# Fitting a nanobody to an acidic helix and its neighboring loops

The surface this nanobody covers centers on a helix where glutamates surround a hydrophobic patch. Beside it lie a loop of prolines and aspartates and a strand near the end of the chain. The target is an actinomycete pyridoxamine 5'-phosphate oxidase N-terminal domain-containing protein.

Target sequence: MEDNTWTPPISPGKKALPEEVGLWLEARACPTVATVEPDGRPQLSVVWAHCTAQDVLFATVRGRRKYDNIVRNPHVTVLISPPDDQDHYVEIRGTAQIEGDGRELIDLLHERHRGTRPYPWDGPDDERVVVRVVPDRILVFHG

Starting nanobody: DVQLQASGGGSVQAGGSLRLSCVASQNIFGLSFMGWYRQVPGSQRERVALILSKQTLYAGSVEGRFTISRDNAKNSIYLQMNNLKPEDSAVYYCRAYRGQSYWGQGTQVTVSS

Predicted structure:
């Protein structure tokens, strides 16, 4: 197995996601997100995610554990692999930003993963938000 | 660097089939993905089909008609194109990606009415 030595490094100052990240998400990969608990312990969860050329997006609900952790400490780490393959992965360390109404995003993600919209499980008082993860360090591992 | 050699293009009547092949100069195991793109004059290359680790992605316009496959022992990918339409006429390019893109030379596919 060839290691990462033939893969060009990401240029200084460039924060664009490796192109395979968007393809893996399109193929229904489910990233793991790590947030920081009040006591410094990592809290992990699996999410559905989308991305732009630069940032990872997922949707959460105001007041859930990861939401509260991010408000307190916006440093997050996202780990993404292709579905059914752990030999290749990307680790994204970044800063999370809470943005607008996440209903369109969760509907898009539900449709991608389950084939229908709208997302059916939010309660009437749930406030769905977008979390944008802006990368500051990206590590690519080729198994 | 990865060198790619595409072949299998040609002319067929609408409804016909063609099979494209792309051979890589080195082991394709370590690549993040490979696939096929196509281009008509005056337009940008567009994605046709990709093969990731264990998943495939298809453009909507070809889904159900085209099948991408991989043979790791031959360092090759293939595109089986069935029920071809005049709109499928283009130069088809093979692509490999691992941190950067590698492109093959194009192979012309022409589908007549």
């Amino acid at each position: 197995m060839e290691d990462n030595t033939w893969t060009p490094p990401i240029s200084p100052g460039k924060k664009a996601l490796p192109e395979e990240v968007g393809l893996w998400l399109e193929a229904r990969a489910c990233p793991t997100v790590a947030t920081v608990e009040p006591d410094g312990r990592p809290q992990l969860s699996v999410v559905w995610a989308h991305c732009t050329a630069q940032d990872v997006l997922f949707a959460t609900v105001r007041g859930r554990r990861k939401y509260d952790n991010i408000v307190r400490n916006p440093h997050v780490t996202v780990l993404i692999s292709p579905p059914d393959d752990q030999d290749h992965y990307v680790e994204i360390r970044g800063t999370a930003q809470i943005e607008g109404d996440g209903r369109e995003l969760i509907d898009l993600l539900h449709e991608r993963h389950r084939g229908t919209r709208p997302y059916p499980w939010d309660g009437p008082d749930d406030e769905r938000v977008v979390v944008r993860v802006v990368p500051d360090r990206i590590l690519v591992f080729h198994g | 660097d990865v060198q790619l050699q595409a072949s299998g293009g040609g002319s067929v009547q609408a409804g016909g089939s063609l099979r494209l092949s792309c051979v890589a100069s080195q082991n394709i195991f370590g690549l993040s993905f490979m696939g096929w793109y196509r281009q008509v004059p005056g337009s940008q290359r567009e994605r046709v089909a990709l093969i990731l680790s264990k998943q495939t992605l298809y453009a909507g316009s070809v889904e159900g008609r085209f099948t991408i496959s991989r043979d790791n022992a031959k360092n090759s990918i293939y595109l089986q194109m069935n029920n071809l339409k005049p709109e499928d006429s283009a130069v088809y390019y093979c692509r490999a990606y691992r941190g950067q893109s590698y492109w093959g030379q194009g192979t012309q596919v022409t589908v007549s009415s």

All structures and binding effects here are predicted by computer, and none is measured in a laboratory. Numbering is sequential along each chain, without an antibody scheme. Replacements are always in the nanobody, and each variant is built on and compared with the working design, the best one so far.

## 1. What do Phe29→Leu, Leu57→Ser and Arg95→Tyr do together?

Result: The variant is predicted to bind far worse. In the working design, CDR1's Phe29 touches target Met1, CDR2's Leu57 rests on target Leu23, Glu26 and Ala27, and CDR3's Arg95 forms a salt bridge with target Glu19. The variant has no reliable pose. Lost hydrophobic surface and lost charge could each contribute.

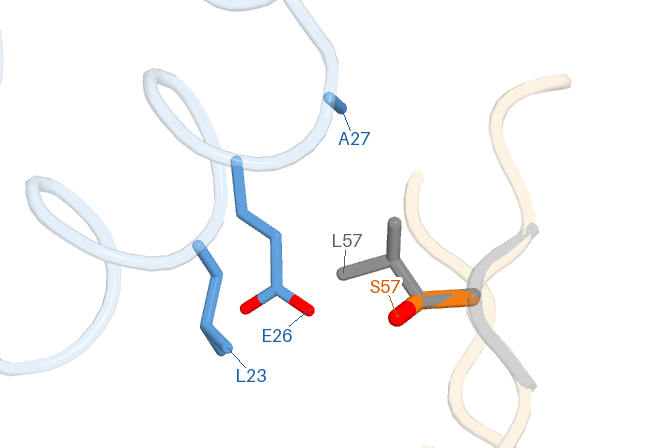
Leu57→Ser overlaid on the earlier pose by target Leu23, Glu26 and Ala27, with the old side chain gray, the new one orange and target residues blue. Here and below, any dashes link polar atoms that lie close in one sampled model; a bond that most other predictions lack is treated as absent in the text.

## 2. How does Ser32→Gly in CDR1 fare?

Result: The modelled interaction gets weaker. Ser32 packs against target Glu20 and hydrogen-bonds to it and to His142, whereas glycine only grazes target Trp24. Nanobody Leu52 and Tyr97 pick up contacts with target Trp24 and Glu20 respectively, but these apparently cannot make up for the missing side chain.

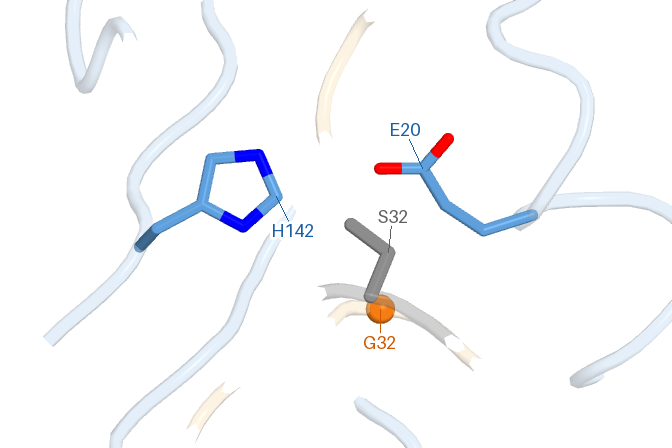
Ser32→Gly beside target Glu20 and His142.

## 3. What happens with Leu52→Met, Arg98→Lys and Gly99→Pro?

Result: This combination is predicted to be very damaging. In CDR2, Leu52's packing on target Leu23 becomes a glancing touch from methionine. In CDR3, Pro99 takes over Arg98's contact with target His142, while Lys98 finds no stable partner. Nanobody Phe33, Ser53 and Gln55 also lose contacts, suggesting a wider loosening that cannot be pinned on one replacement.

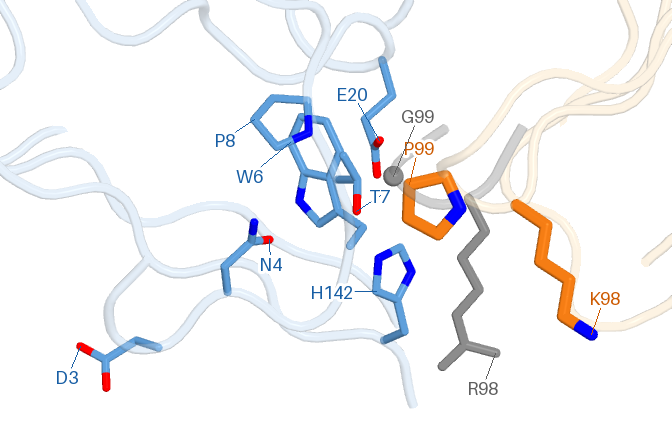
Arg98→Lys and Gly99→Pro, with target residues including Asp3, Glu20 and His142.

## 4. What comes of Gln55→Val, Arg95→His and Gln100→Ile?

Result: By the model, the variant is much less likely to bind. CDR2's Gln55 normally lies against target Ala27 and Pro83, hydrogen-bonding to the proline's backbone, while CDR3's Gln100 has no lasting contact. No dependable pose emerges. Short, mostly neutral histidine is a poor substitute for Arg95 opposite target Glu19, though the other replacements may matter too.

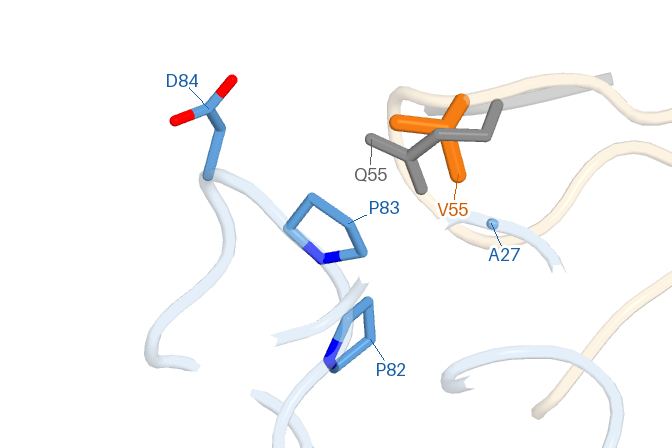
Gln55→Val near target Ala27, Pro82, Pro83 and Asp84.

## 5. What does Leu31→Phe do in CDR1?

Result: The replacement is predicted to be harmless, with no clear gain. Leu31 only brushes target His88, and phenylalanine makes no persistent contact, so the larger ring seems to have little to act on. The working design stays.

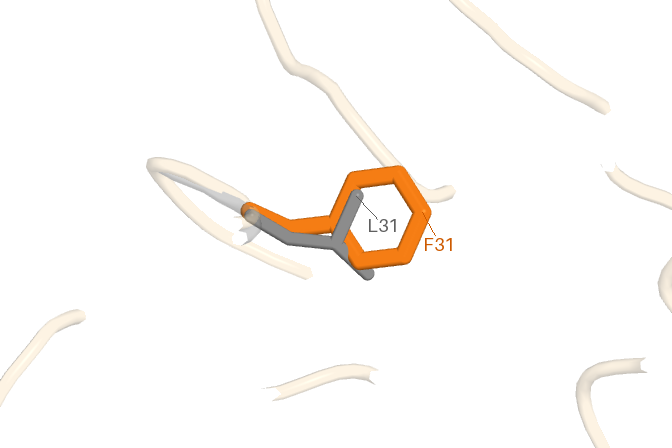
Leu31→Phe, with the old binder overlaid on the new pose and no target residue close enough to draw.

## 6. How does Ser32→Thr compare?

Result: Predicted binding is about unchanged, and serine stays. Threonine still packs on target Glu20 but drops the hydrogen bonds to Glu20 and His142. The pose shifts, costing nanobody Phe33 and Tyr97 some contact with the helix. Set beside glycine, this suggests that a small side chain against Glu20 matters more than those bonds.

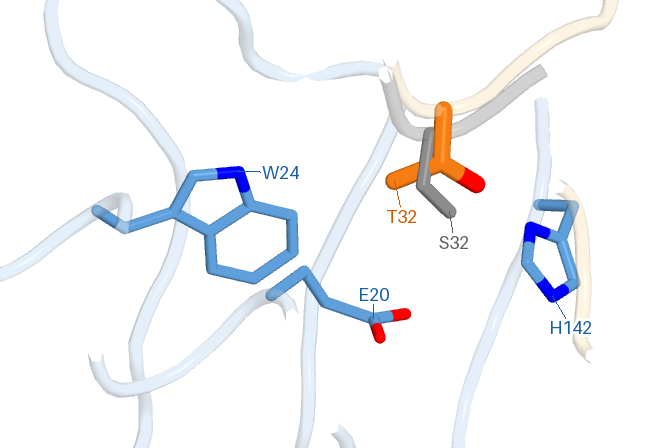
Ser32→Thr among target Glu20, Trp24 and His142.

## 7. What is the effect of Gly30→Asn, Leu31→Phe and Tyr102→Arg?

Result: The variant is predicted to bind better and becomes the working design. The pose shifts, but direct contacts do not explain the gain. CDR1's Asn30 skims target His142 just as glycine does, and neither Phe31 nor either residue at CDR3 position 102 holds a contact.

Since Leu31→Phe alone is neutral, the benefit probably needs at least one of the other replacements. Asparagine might restrain the loop, or arginine might complement the acidic surface from a distance.

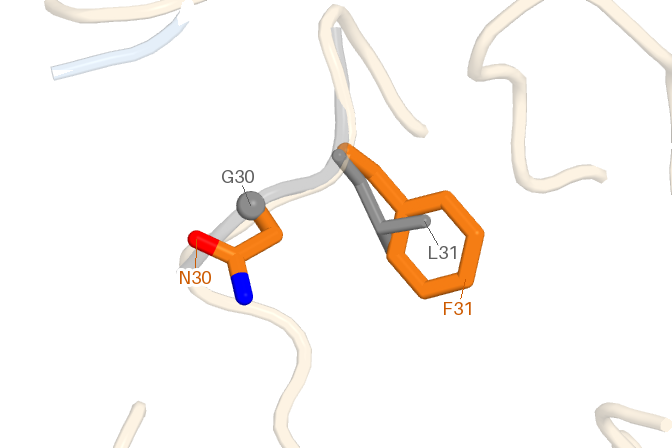
Gly30→Asn and Leu31→Phe, with the old binder overlaid on the new pose and no target residue within drawing range.

## 8. What follows from Tyr97→Thr in CDR3?

Result: The modelled interaction gets much weaker. Tyr97 leans on target Glu19 and hydrogen-bonds to its backbone; with threonine, the model cannot settle on a pose. Threonine also has a hydroxyl, but probably lacks the reach and broad surface of the tyrosine ring.

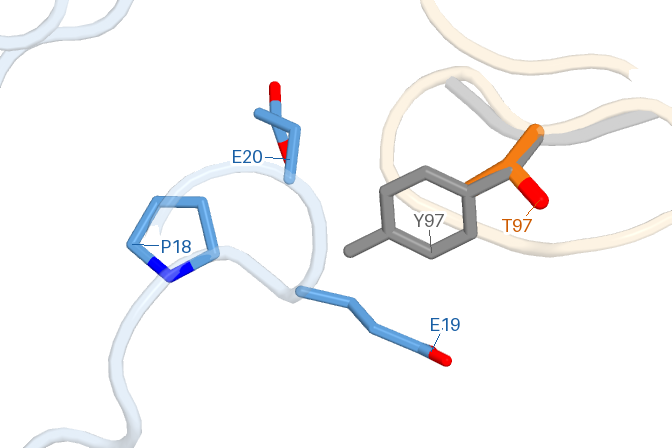
Tyr97→Thr overlaid on the earlier pose by target Pro18, Glu19 and Glu20.

## 9. How does Phe33→Lys in CDR1 play out?

Result: Lysine is predicted to be very harmful. Phe33 spans target Glu19, Glu20 and Leu23, and the variant has no convincing pose. A positive charge looks attractive near glutamates, but their side chains also have greasy stems. Together with Leu23, these probably suit a flat hydrophobic ring better.

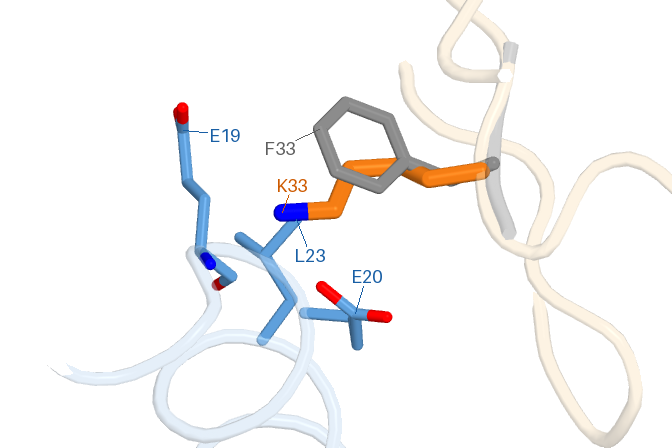
Phe33→Lys overlaid on the earlier pose against target Glu19, Glu20 and Leu23.

## 10. What does Gln55→Thr change?

Result: The replacement is predicted to be tolerated, though no better, so glutamine stays. Threonine loses the hydrogen bond to target Pro83 and only grazes Ala27, Pro83 and Asp84. As the pose shifts, nanobody Leu52 gains packing on target Trp24, which may compensate. Glutamine's bond appears dispensable.

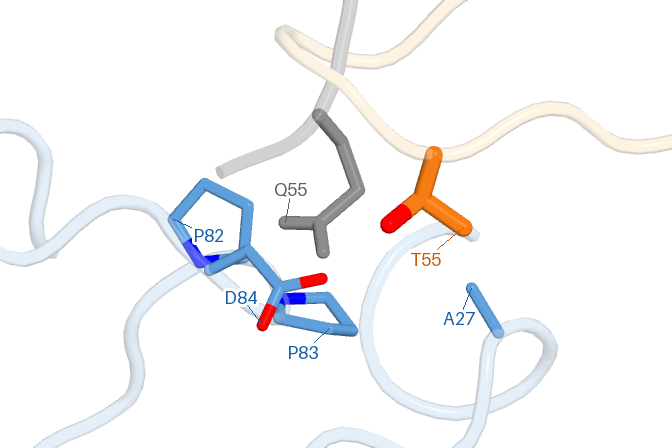
Gln55→Thr near target Ala27, Pro82, Pro83 and Asp84.

## 11. What about Leu57→Val in CDR2?

Result: The variant is predicted to bind much worse. Leucine covers target Leu23, Glu26 and Ala27, while valine yields no trustworthy pose. Valine is hydrophobic too, but it is shorter and branches nearer the backbone, so it may fall short of the helix.

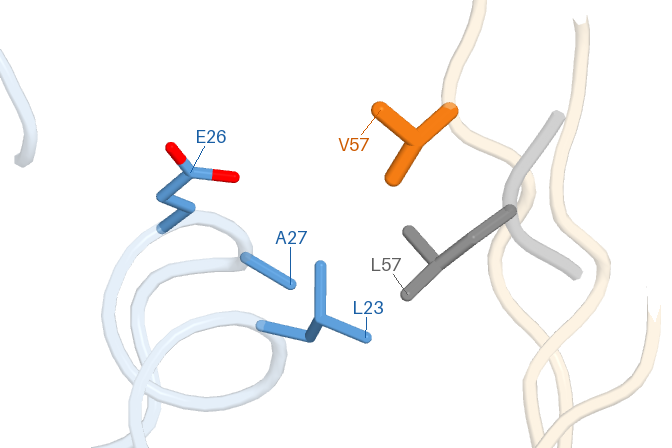
Leu57→Val with target Leu23, Glu26 and Ala27.

## 12. And Leu57→Arg?

Result: Arginine is predicted to be highly damaging. It packs on target Glu26 and forms a salt bridge there, but abandons Leu23 and Ala27. The pose shifts, framework Arg47 loses its own bridge to Glu26, and nanobody Ser53 and Lys54 lose contacts with the target loop. The variant seemingly gives up hydrophobic packing just to swap one salt bridge for another.

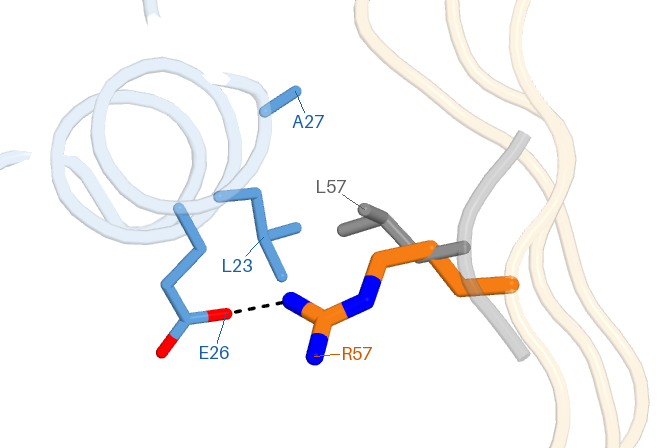
Leu57→Arg with target Leu23, Glu26 and Ala27.

## 13. How do Ser53→Tyr, Gln55→Leu and Tyr97→Phe fare together?

Result: The model makes binding far less likely. CDR2's Ser53 normally hydrogen-bonds to target Asp85, Gln55 to the backbone of target Pro83, and Tyr97 to that of target Glu19. The variant has no reliable pose. Tyrosine may crowd the loop, and the leucine and phenylalanine side chains cannot hydrogen-bond, but their separate effects are unknown.

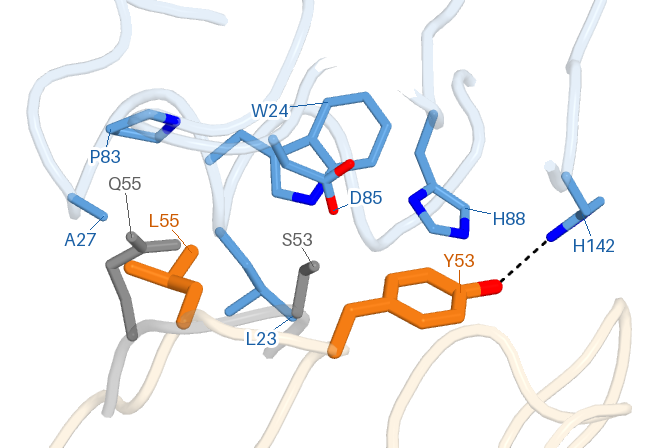
Gln55→Leu and Ser53→Tyr, with target residues including Ala27, Pro83 and Asp85.

## 14. What does Leu50→Ile do in CDR2?

Result: Isoleucine is predicted to be helpful and joins the working design. Like leucine, it packs on target Leu23, but the pose shifts. Nanobody Leu52 now meets target Trp24, and Arg98 hydrogen-bonds to the backbone of target Asp3. Meanwhile, Ser53 leaves target Pro82, and Lys54 loses its backbone bond to target Asp84. The different branching may seat the nanobody more favorably on the helix.

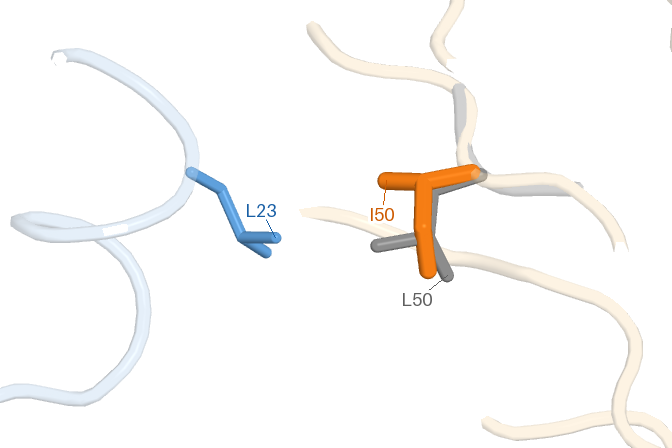
Leu50→Ile beside target Leu23, with the old binder overlaid on the new pose.

## 15. What happens with Gln55→Trp?

Result: Predicted binding becomes far weaker. Tryptophan keeps the contact with target Ala27 but loses Pro83, and nanobody Lys54 comes away from target Asp84. Nanobody Arg98 trades its bond to target Asp3 for one to Thr5. Because threonine is tolerated without glutamine's hydrogen bond, bulk is the likelier problem.

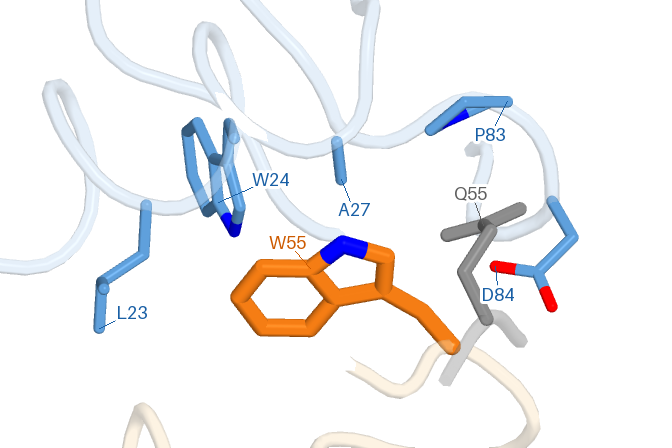
Gln55→Trp with target residues including Ala27, Pro83 and Asp84.

## 16. What comes of Phe33→Val, Tyr97→Gly and Arg98→Tyr?

Result: The combination is predicted to be severely harmful, and no credible pose remains. It removes the Phe33 and Tyr97 rings from the target helix. It also removes Arg98, which in the working design pairs with target Glu2, bonds to Asp3's backbone and rests on His142. Any of these losses could contribute.

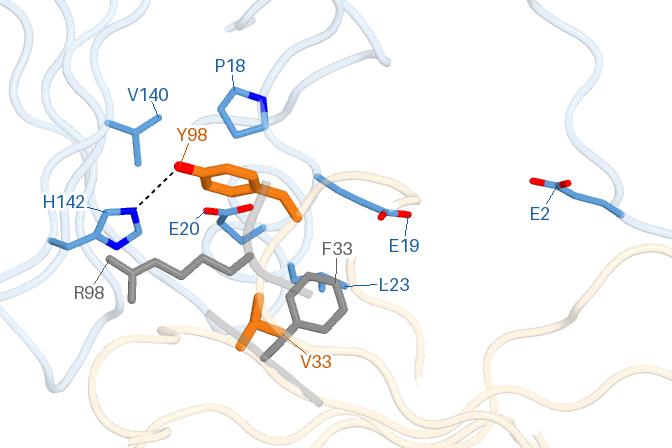
Arg98→Tyr and Phe33→Val, with target residues including Glu2, Glu19, Leu23 and His142.

## What this target wants

The best design is variant 14, carrying Gly30→Asn, Leu31→Phe, Leu50→Ile and Tyr102→Arg. It is predicted to bind far better than the start, with a confidently modelled interface.

Final nanobody: DVQLQASGGGSVQAGGSLRLSCVASQNIFNFSFMGWYRQVPGSQRERVAIILSKQTLYAGSVEGRFTISRDNAKNSIYLQMNNLKPEDSAVYYCRAYRGQSRWGQGTQVTVSS

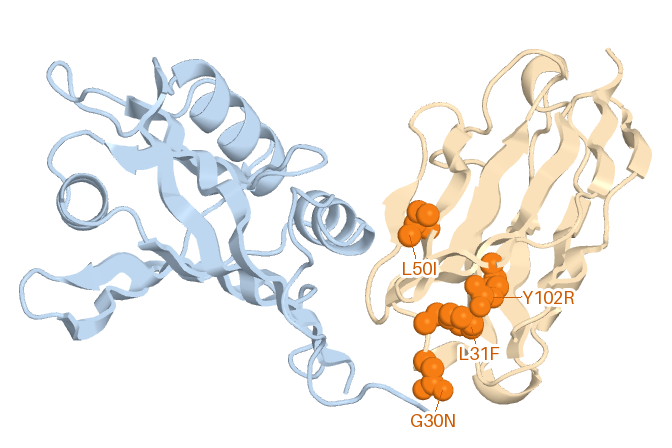
The final complex, with the target pale blue, the nanobody pale orange and side chains that differ from the start as orange spheres.

The predictions favor a closely fitted hydrophobic cover over target Leu23, made of nanobody Phe33, Ile50, Leu52 and Leu57. Beside it, they favor Tyr97 against target Glu19 and a small serine or threonine at position 32 against target Glu20.

Around this core, the best model pairs nanobody Arg47, Arg95 and Arg98 with target Glu26, Glu19 and Glu2 respectively, and Ser53 with target Asp85, although none of these positions is tested alone. Position 55, by the target's proline loop, accepts a modest polar side chain such as glutamine or threonine.

The predictions argue against removing the side chain at nanobody position 32, shortening 57 or 97, or putting a bulky ring at 55. They also disfavor positive charge at 33 or 57: even on this acidic surface, those positions appear to need hydrophobic side chains.